# Antibody variants against an acidobacterial phosphoesterase

The binder, an antibody Fv, covers a patch of β-strands and adjoining loops toward the C-terminus of a phosphoesterase from unclassified Acidobacteriota, a surface that mixes acidic and nonpolar side chains. All structures here are predictions, and every outcome is computed from them rather than measured.

Target sequence: MTSGTPRLVGVISDTHGKLDERIPALFQSVYRIIHAGDIGDEDLIWQLESIAPVIAVRGNNDSPKMCFPRERMVVLENKTFYIRHQFATIEKMTPAQKRIIEERMPEAVIFGHSHKAYVDEWRGTLLFNPGGAGPKRFNLPRTVGLLTLHEDHIEPHIINLEDSFQF

Starting design: VH: EVQLLESGGGLVQPGGSLRLSCAASGFTSILGAMMWVRQAPGKGLEWVSSIRDGGILTFYADTVKGRFTISRDNSKNTLYLQMNSLRAEDTAVYYCARTEPLYPSYFAYWGQGTLVTVSS VL: QSALTQPASVSGSPGQSITISCTGTSSDVLRRNLVSWYQQHPGKAPKLMIYDVSKRPSGVSNRFSGSKSGNTASLTISGLQAEDEADYYCSSLARQTRYVFGTGTKVTVL

The predicted pose of the binder on its target:
Amino acid sequence: MTSGTPRLVGVISDTHGKLDERIPALFQSVYRIIHAGDIGDEDLIWQLESIAPVIAVRGNNDSPKMCFPRERMVVLENKTFYIRHQFATIEKMTPAQKRIIEERMPEAVIFGHSHKAYVDEWRGTLLFNPGGAGPKRFNLPRTVGLLTLHEDHIEPHIINLEDSFQF
Amino acid sequence: EVQLLESGGGLVQPGGSLRLSCAASGFTSILGAMMWVRQAPGKGLEWVSSIRDGGILTFYADTVKGRFTISRDNSKNTLYLQMNSLRAEDTAVYYCARTEPLYPSYFAYWGQGTLVTVSS
Amino acid sequence: QSALTQPASVSGSPGQSITISCTGTSSDVLRRNLVSWYQQHPGKAPKLMIYDVSKRPSGVSNRFSGSKSGNTASLTISGLQAEDEADYYCSSLARQTRYVFGTGTKVTVL
């Protein structure tokens, strides 16, 4: 990795068996992809693997036979990521969820479930939901995330799939 | 050449409304945050509102929350600020600003500003 | 009231060095290295001078340097010149969701 060029991570959730045709172009420069659950069809993960290595968790609507855990703690570019499909916004975190952040101190929590994009920070931890990338639900936009991994922080981005792109 | 150009300022009575626009040109990517920053006559810079690159996540200063709405149209490379229920203290030059794509959160690009005067 | 406090004014003679401080009112505002500095001449838009505490954009003189220690960021202008007379603002991104500008400092070249 060259000095001064930050790495990109693609973040996608709630695909429910649909991989939007624009996602390969949107993720063309990422070095890793995180799928935060409700995958729907395991073949979707293999399609994402053709772009970059995938780190996935299963969601509440995924078959228990899928070979992905319900949660993961991983290190990317010396930053710790906690990945779990069901997590909460700051205002709705349970005491157990708060303890995960207070005790493990990850640089980021990556979650999904609500299909609603979310970016905030609690006690130095980024809270990030990329929104839903699958079929449109609850009149919410269809979105994916990108994370720029800087030396001392993570810069989040939310991308609307209905936008026309060259990025 | 990268440019940001604000428009829509003017004189308005208290309680009135204005819509500011910021046309962006020369950008090859929709990535990056955009914001409105205002400066009252003889005063410092005050952050008003920001919007993330997807046009979905929006944030507001407490002083404008509920009255102002930021939006962006990435297909037109345009940022908007709808200002309702205007007050005398909203009188300021309003600047549009934008970050570099995929880089730290700082604002390398600024427009020249548009004046909003709220006066009876 | 801004969460970043700067001195109202700083002055110096041509050729001298001056330093402008930017102090957070709480420990959270400058926790990260996301400090930027902006120069504003009268009637003009702000111009980015320093980002990420100490980095200069292309085209900015190496007479401008930045640092941070604890809850205080600093901008130093060495070899002070007449065109450096302007207002200067620090800025930080707090909590991923909010931008904060300092109270501003007027630099006078004597």
């Amino acid at each position: 990795m060259t000095s001064g060029t930050p790495r990109l991570v693609g973040v996608i959730s709630d695909t429910h068996g649909k991989l939007d045709e624009r996602i390969p172009a949107l993720f063309q420069s990422v070095y890793r992809i995180i799928h935060a659950g409700d995958i729907g069809d395991e073949d979707l993960i293999w399609q994402l693997e053709s772009i970059a290595p995938v780190i996935a968790v299963r969601g509440n609507n995924d078959s228990p036979k899928m070979c992905f855990p319900r949660e993961r703690m991983v290190v990317l570019e010396n930053k710790t990521f906690y990945i779990r499909h069901q997590f909460a916004t700051i205002e709705k975190m349970t005491p157990a969820q708060k303890r995960i952040i207070e005790e493990r101190m990850p640089e980021a929590v990556i979650f999904g479930h609500s299909h609603k994009a979310y970016v905030d920070e609690w006690r130095g931890t980024l809270l990030f939901n990329p929104g839903g990338a699958g079929p449109k639900r609850f009149n919410l936009p269809r979105t994916v995330g990108l994370l720029t991994l800087h030396e001392d922080h993570i810069e989040p981005h939310i991308i609307n799939l209905e936008d026309s792109f060259q990025f | 050449e990268v440019q940001l150009l604000e428009s829509g300022g003017g004189l308005v009575q208290p309680g009135g409304s204005l819509r500011l626009s910021c046309a962006a040109s020369g950008f090859t990517s929709i990535l990056g945050a955009m914001m409105w920053v205002r400066q009252a006559p003889g005063k410092g810079l005050e952050w008003v509102s920001s919007i993330r690159d997807g046009g979905i996540l929006t944030f507001y200063a407490d002083t404008v929350k509920g009255r102002f709405t930021i939006s962006r149209d990435n297909s037109k490379n345009t940022l908007y600020l709808q200002m309702n229920s205007l007050r005398a203290e909203d009188t300021a030059v309003y600047y549009c600003a934008r970050t570099e794509p995929l880089y730290p959160s700082y604002f390398a690009y600024w427009g020249q500003g548009t004046l909003v005067t709220v006066s009876s | 009231q801004s969460a970043l406090t700067q001195p109202a004014s700083v002055s110096g003679s041509p050729g001298q060095s001056i330093t402008i401080s930017c102090t957070g009112t709480s420990s959270d505002v400058l926790r990260r290295n996301l400090v930027s500095w902006y120069q504003q001449h009268p009637g003009k838009a702000p111009k980015l001078m320093i980002y990420d505490v100490s980095k200069r954009p292309s085209g900015v003189s190496n007479r401008f340097s930045g640092s941070k220690s604890g809850n205080t960021a600093s901008l130093t202008i060495s070899g002070l010149q007449a065109e450096d007379e302007a207002d200067y603002y620090c800025s930080s991104l707090a909590r991923q969701t909010r931008y904060v500008f300092g109270t501003g400092t007027k630099v006078t070249v004597l």

The prefixes H: and L: mark the binder's heavy and light chains, each numbered sequentially; unprefixed residues belong to the target. Initially, CDR-H2 lies against His157, Ile158 and their neighbours, while CDR-L1 and CDR-L3 face Asp120, Glu121 and the stretch from Asp152 to Ile154. Each variant is made from, and compared with, the working design, the best so far.

## 1. H:Tyr103Thr

In CDR-H3, H:Tyr103 only grazes His150 and Glu155. The variant scores above the starting design and becomes the working design. The threonine forms a backbone hydrogen bond with Glu155, suggesting that a smaller side chain lets the loop settle against the target's strand.

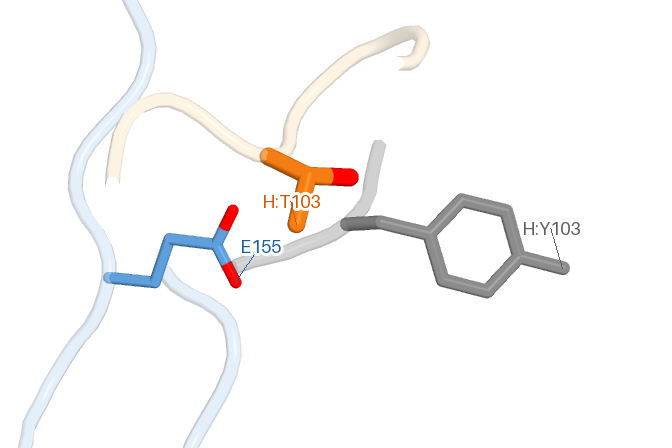
H:Tyr103Thr near Glu155, with the old binder laid onto the new pose; close-ups show old side chains in gray, new ones in orange and target residues in blue. Only one of the repeated predictions is pictured each time, with dashes for its possible hydrogen bonds; the description keeps to bonds found in a majority of the models.

## 2. H:Pro104Gly + L:Arg95Met + L:Thr97Ile

H:Pro104 rests against Glu155, while in CDR-L3, L:Arg95 forms a salt bridge with Asp120 and L:Thr97 contacts Val119 and Asp120. Predicted affinity falls sharply. The glycine makes a backbone hydrogen bond to Glu155 and H:Arg52 gains a salt bridge there, but methionine and isoleucine only brush the target, and H:Leu102 leaves His157. A loosened CDR-L3 may contribute, though no swap can be singled out.

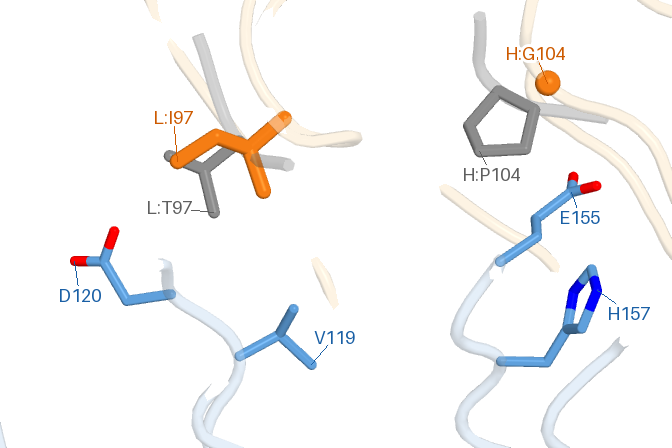
H:Pro104Gly and L:Thr97Ile with Val119, Asp120, Glu155 and His157.

## 3. L:Arg95Leu

This swap alters only the arginine paired with Asp120. It is predicted to be harmful. Leucine makes marginal contact with Asp120 and Glu121, probably giving up the charge pairing of this pose while placing a greasy side chain beside acidic ones.

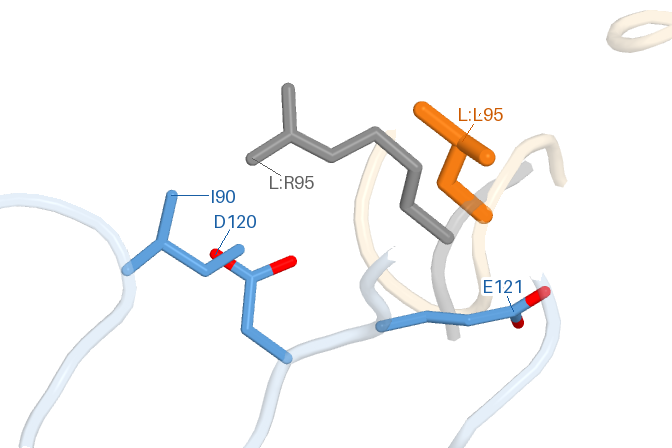
L:Arg95Leu with Ile90, Asp120 and Glu121.

## 4. L:Gln96Asn

L:Gln96 of CDR-L3 lies against Glu121 and hydrogen-bonds to the Ile154 backbone. The variant scores below the working design. Asparagine touches Pro156 instead; it keeps the amide but, being a methylene shorter, apparently cannot reach the same partners.

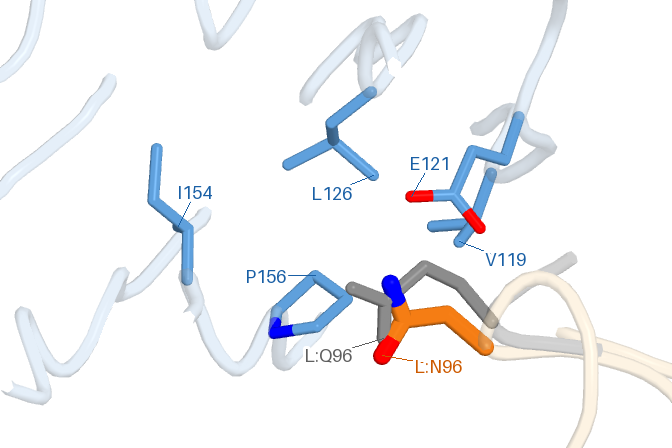
L:Gln96Asn with Val119, Glu121, Leu126, Ile154 and Pro156.

## 5. H:Ile56Leu + H:Leu102Gly + L:Thr97Ser

H:Ile56 of CDR-H2 nestles among Pro141, Ile158 and Asn160. H:Leu102 of CDR-H3 leans on His157 and bonds to it through the backbone, and L:Thr97 meets Val119 and Asp120. Together the swaps are expected to reduce affinity greatly. No reliable pose emerges, so contacts cannot explain the result, although reshaping or trimming side chains in separate loops plausibly costs packing.

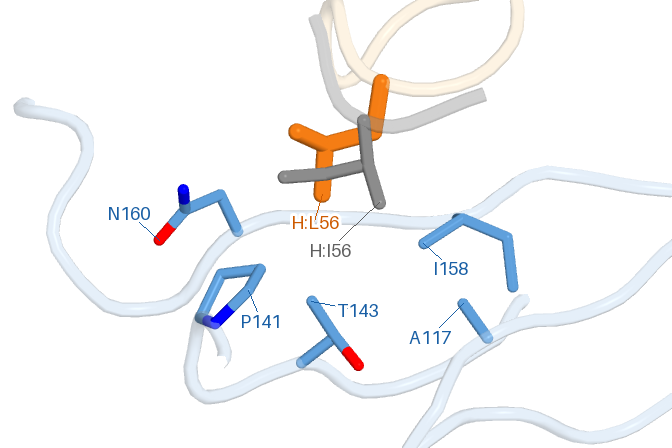
H:Ile56Leu with Ala117, Pro141, Thr143, Ile158 and Asn160.

## 6. H:Leu31Val + H:Leu102Gly + L:Arg32Tyr

H:Leu31 of CDR-H1 skims Gln166 and Phe167, H:Leu102 engages His157, and L:Arg32 of CDR-L1 hydrogen-bonds to the Gly124 backbone. This combination scores far below the working design, and its placement on the target is uncertain. It shares H:Leu102Gly with the previous variant, which raises suspicion of the glycine without isolating it.

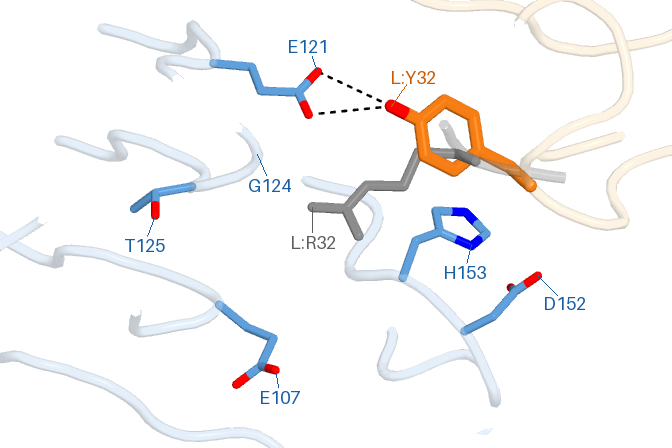
L:Arg32Tyr with Glu107, Glu121, Gly124, Thr125, Asp152 and His153.

## 7. H:Leu31Phe + H:Arg52Pro + H:Leu102Ile

H:Leu31 lies at the fringe by Gln166 and Phe167, H:Arg52 of CDR-H2 hydrogen-bonds to the Pro156 backbone, and H:Leu102 contacts His157. The swaps are predicted to diminish binding severely, leaving no trustworthy pose. Proline cannot donate the arginine's hydrogen bond and may distort CDR-H2, but the other swaps could also matter.

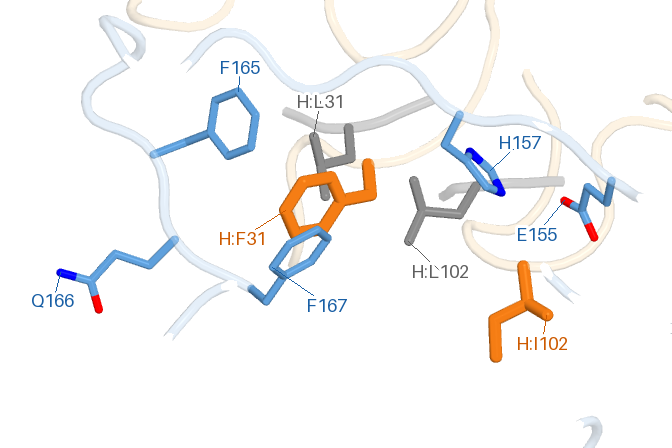
H:Leu31Phe and H:Leu102Ile with Glu155, His157, Phe165, Gln166 and Phe167.

## 8. H:Gly32Asp + L:Thr97Val

H:Gly32 of CDR-H1 has no persistent target contact, and L:Thr97 sits against Val119 and Asp120. Predicted affinity rises, and both swaps enter the working design. The aspartate also makes no lasting contact, valine keeps the threonine's partners, and L:Gln96 gains a backbone hydrogen bond to Glu121. Exchanging a hydroxyl for a methyl may suit Val119, though an indirect effect of the aspartate is also possible.

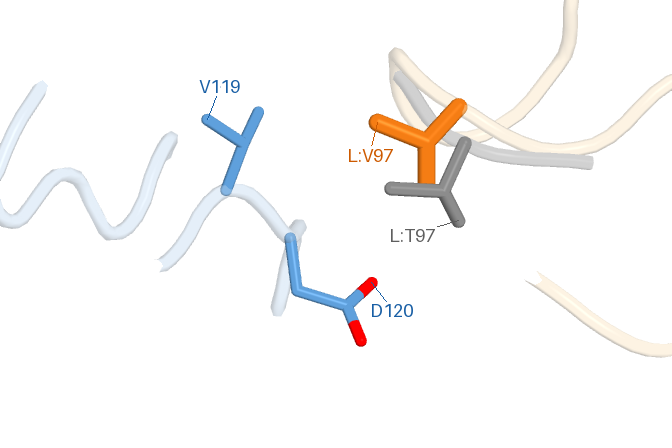
L:Thr97Val with Val119 and Asp120.

## 9. H:Leu102Val

In the updated design, H:Leu102 still rests on His157. The swap is predicted to be harmless but brings no gain, so leucine stays. Valine leaves His157 and just reaches Glu155, suggesting that the leucine's packing contributes little at this stage.

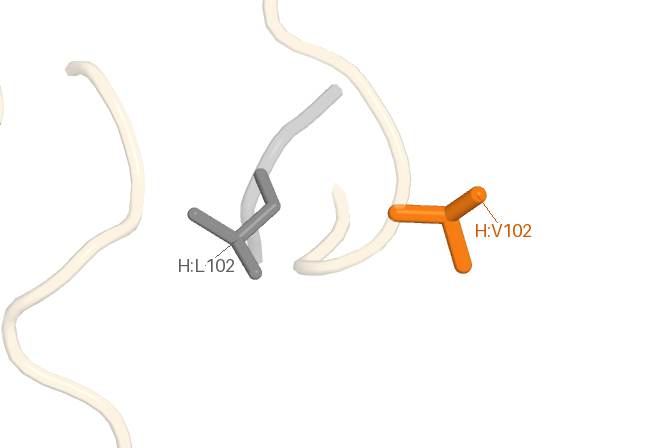
H:Leu102Val, with the old binder laid onto the new pose and no target residue near enough to draw.

## 10. H:Ile30Arg + H:Ile56Asp

H:Ile30 of CDR-H1 lightly touches Asp163, while H:Ile56 fits against Pro141, Ile158 and Asn160. Predicted affinity falls steeply, and the complex cannot be modelled with confidence. Burying a carboxylate beside proline and isoleucine would be costly, making the aspartate a plausible but unproven cause.

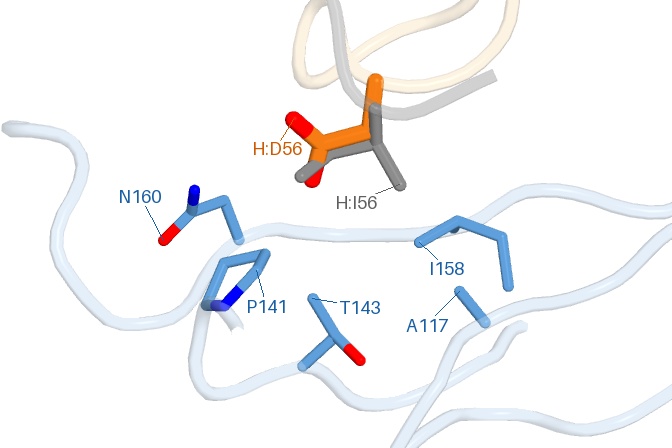
H:Ile56Asp with Ala117, Pro141, Thr143, Ile158 and Asn160.

## 11. H:Asp53Ser + L:Arg32Asn

H:Asp53 of CDR-H2 contacts His157 and Ile158 and hydrogen-bonds to the latter's backbone. L:Arg32 now pairs with Glu121 and lies along His153. The variant scores far below the working design and has no dependable pose. Both replacements are shorter and uncharged, so polar anchors may be lost from both chains at once.

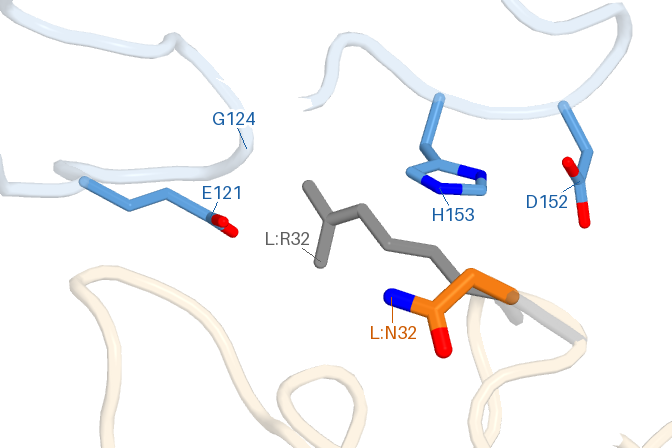
L:Arg32Asn with Glu121, Gly124, Asp152 and His153, the variant laid onto the earlier design's pose.

## 12. H:Phe59Lys + L:Arg95His + L:Gln96His

H:Phe59 of CDR-H2 covers Val119, and L:Arg95 now rests against Glu121. L:Gln96 touches Glu121 and Leu126, with hydrogen bonds to Glu121 and the Ile154 backbone. The set is expected to reduce affinity. Lysine bonds to the Val119 backbone and pairs with Asp120, and the histidines largely preserve their predecessors' contacts. However, L:Arg31 loses its salt bridge to Glu121 and L:Asn33 its backbone bond to Asp152. These CDR-L1 losses, with the missing aromatic ring, may outweigh the gains.

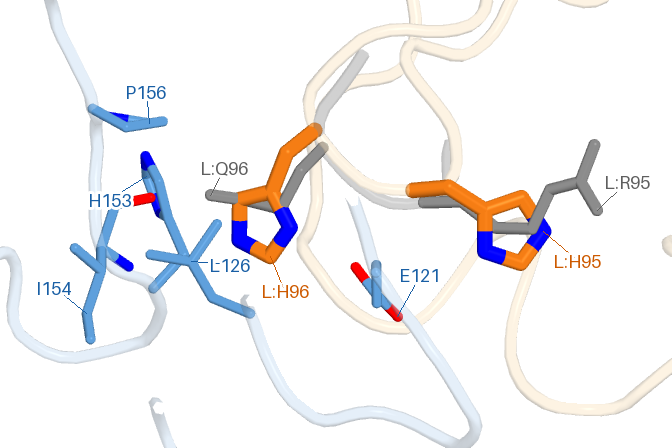
L:Arg95His and L:Gln96His with Glu121, Leu126, His153, Ile154 and Pro156.

## 13. H:Leu102Met + H:Pro104Asn + L:Arg95Gly

H:Leu102 and H:Pro104 both lean on His157, and L:Arg95 touches Glu121. The swaps are predicted to boost binding, and all are carried forward. Methionine contacts His157 and Phe167 and makes a backbone hydrogen bond with His157. Asparagine bonds to Glu155 through the backbone and to the main chain of Pro156, while glycine hardly meets the target. H:Arg52 loses its hydrogen bonds to Pro156 and His157, and L:Gln96 its bond to Glu121.

A closer fit of CDR-H3 along the strand is the likely benefit, though credit cannot be divided. Unlike in variant 3, L:Arg95 has no Asp120 salt bridge to lose, which may make it dispensable.

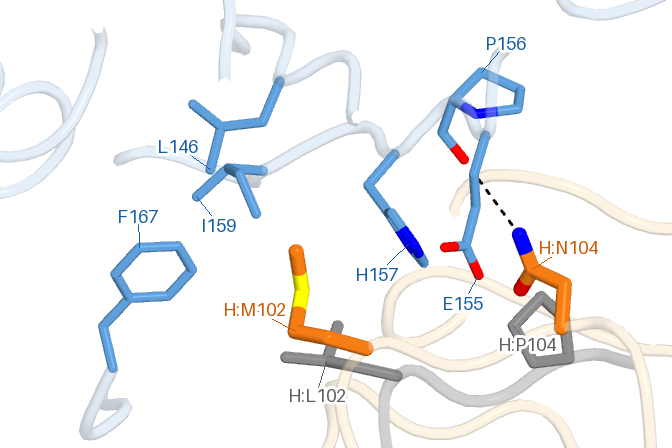
H:Leu102Met and H:Pro104Asn with Leu146, Glu155, Pro156, His157, Ile159 and Phe167.

## 14. H:Met102Gly + H:Asn104Pro + L:Val97Ser

H:Met102 engages His157 and Phe167, H:Asn104 bonds to Glu155 and Pro156, and L:Val97 contacts Val119 and Asp120. The combination is predicted to be very harmful. Glycine merely grazes Glu155, while proline and serine hold no stable contact. H:Arg52 regains Pro156 and L:Gln96 meets Asp120, but the light chain loses contacts with Gly124, Asp152 and Ile154. The interface seems to loosen broadly, and proline lacks a backbone NH for strand pairing.

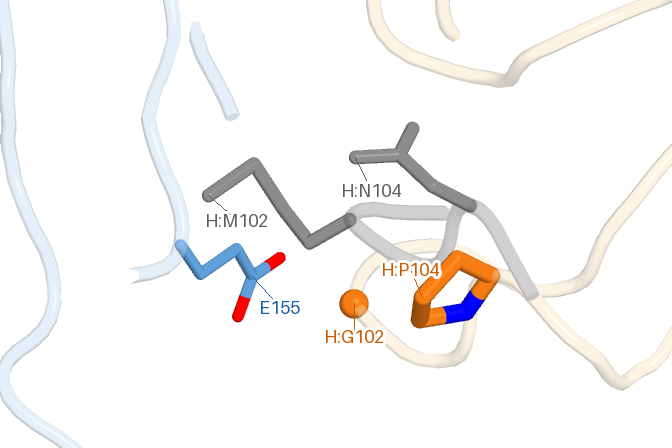
H:Met102Gly and H:Asn104Pro near Glu155, with the old binder laid onto the new pose.

## 15. H:Asp53Asn + H:Ile56Asn + L:Arg31Phe

H:Asp53 hydrogen-bonds to His157 and the Ile158 backbone, H:Ile56 sits among Pro141, Ile158 and Asn160, and L:Arg31 of CDR-L1 pairs with Glu121. Predicted affinity falls drastically. With no credible pose, the cause stays open, but removing charges and making a nonpolar contact polar could each contribute.

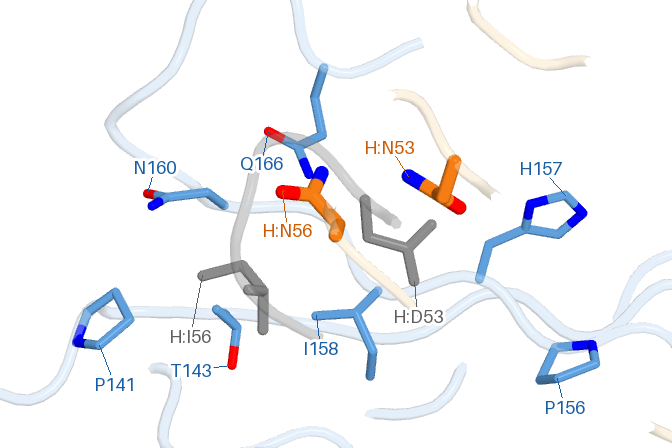
H:Asp53Asn and H:Ile56Asn with Pro141, Thr143, Pro156, His157, Ile158, Asn160 and Gln166.

## 16. H:Met102Gly + L:Asn33Arg

H:Met102 spans His157 and Phe167, and L:Asn33 of CDR-L1 lies against Asp152, sharing a backbone hydrogen bond with it. The variant scores far below the working design. Glycine retains only a faint touch on Glu155. The new arginine pairs with Glu121, but L:Arg31 and L:Arg32 lose their bridges to it, and L:Arg32 also releases Gly124. The added charge appears to displace its neighbours, although its effect cannot be separated from the glycine's.

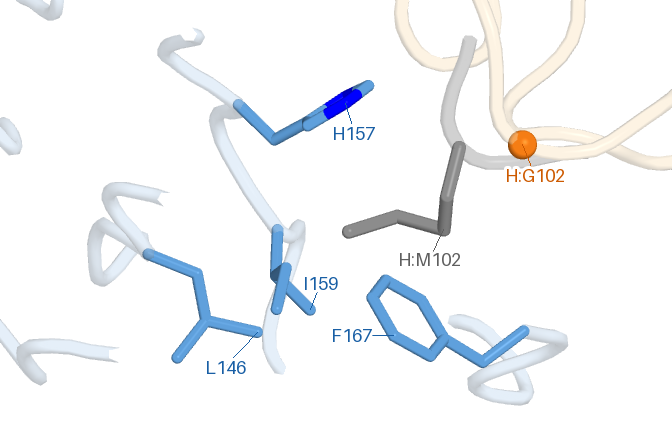
H:Met102Gly with Leu146, His157, Ile159 and Phe167.

## The resulting design

Variant 13 is the best overall, with a confidently predicted interface, and scores far above the start. It carries H:Gly32Asp + H:Leu102Met + H:Tyr103Thr + H:Pro104Asn + L:Arg95Gly + L:Thr97Val.

Final design: VH: EVQLLESGGGLVQPGGSLRLSCAASGFTSILDAMMWVRQAPGKGLEWVSSIRDGGILTFYADTVKGRFTISRDNSKNTLYLQMNSLRAEDTAVYYCARTEPMTNSYFAYWGQGTLVTVSS VL: QSALTQPASVSGSPGQSITISCTGTSSDVLRRNLVSWYQQHPGKAPKLMIYDVSKRPSGVSNRFSGSKSGNTASLTISGLQAEDEADYYCSSLAGQVRYVFGTGTKVTVL

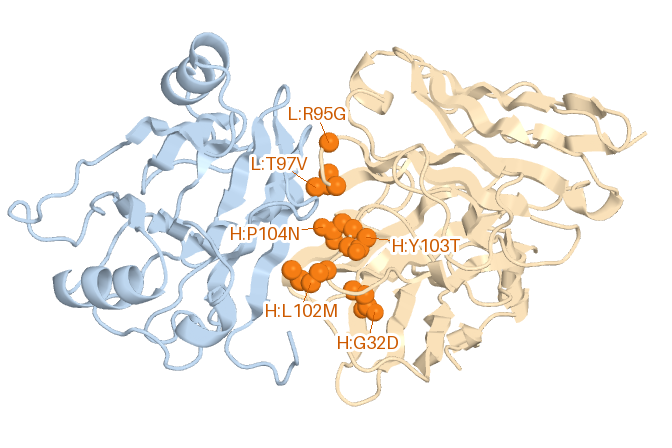
The whole final complex, with the target in pale blue, the binder in pale orange and side chains that differ from the start as orange spheres.

## What this target wants

The predictions favor hydrogen bonding along the strand from Ile154 to Ile158, supplied by L:Gln96, H:Asn104, H:Met102 and H:Asp53. Threonine is preferred to tyrosine at H:103, and glutamine to the shorter asparagine at L:96. Nonpolar side chains complete the fit: H:Ile56 by Pro141 and Ile158, H:Leu57 by Val119 and Ile158, L:Val97 by Val119, and H:Met102 reaching Phe167. On the acidic side, the favored arrangement pairs L:Arg31 and L:Arg32 with Glu121 and keeps L:Asn33 on Asp152.

The predictions argue against leucine at L:95 while arginine there pairs with Asp120. They also disfavor glycine at H:102, polar residues at H:56, replacement of H:Asp53, and removing or crowding the CDR-L1 arginines, though these cautions rest on combined swaps. New salt bridges appear to be a poor trade when established contacts are lost along the way.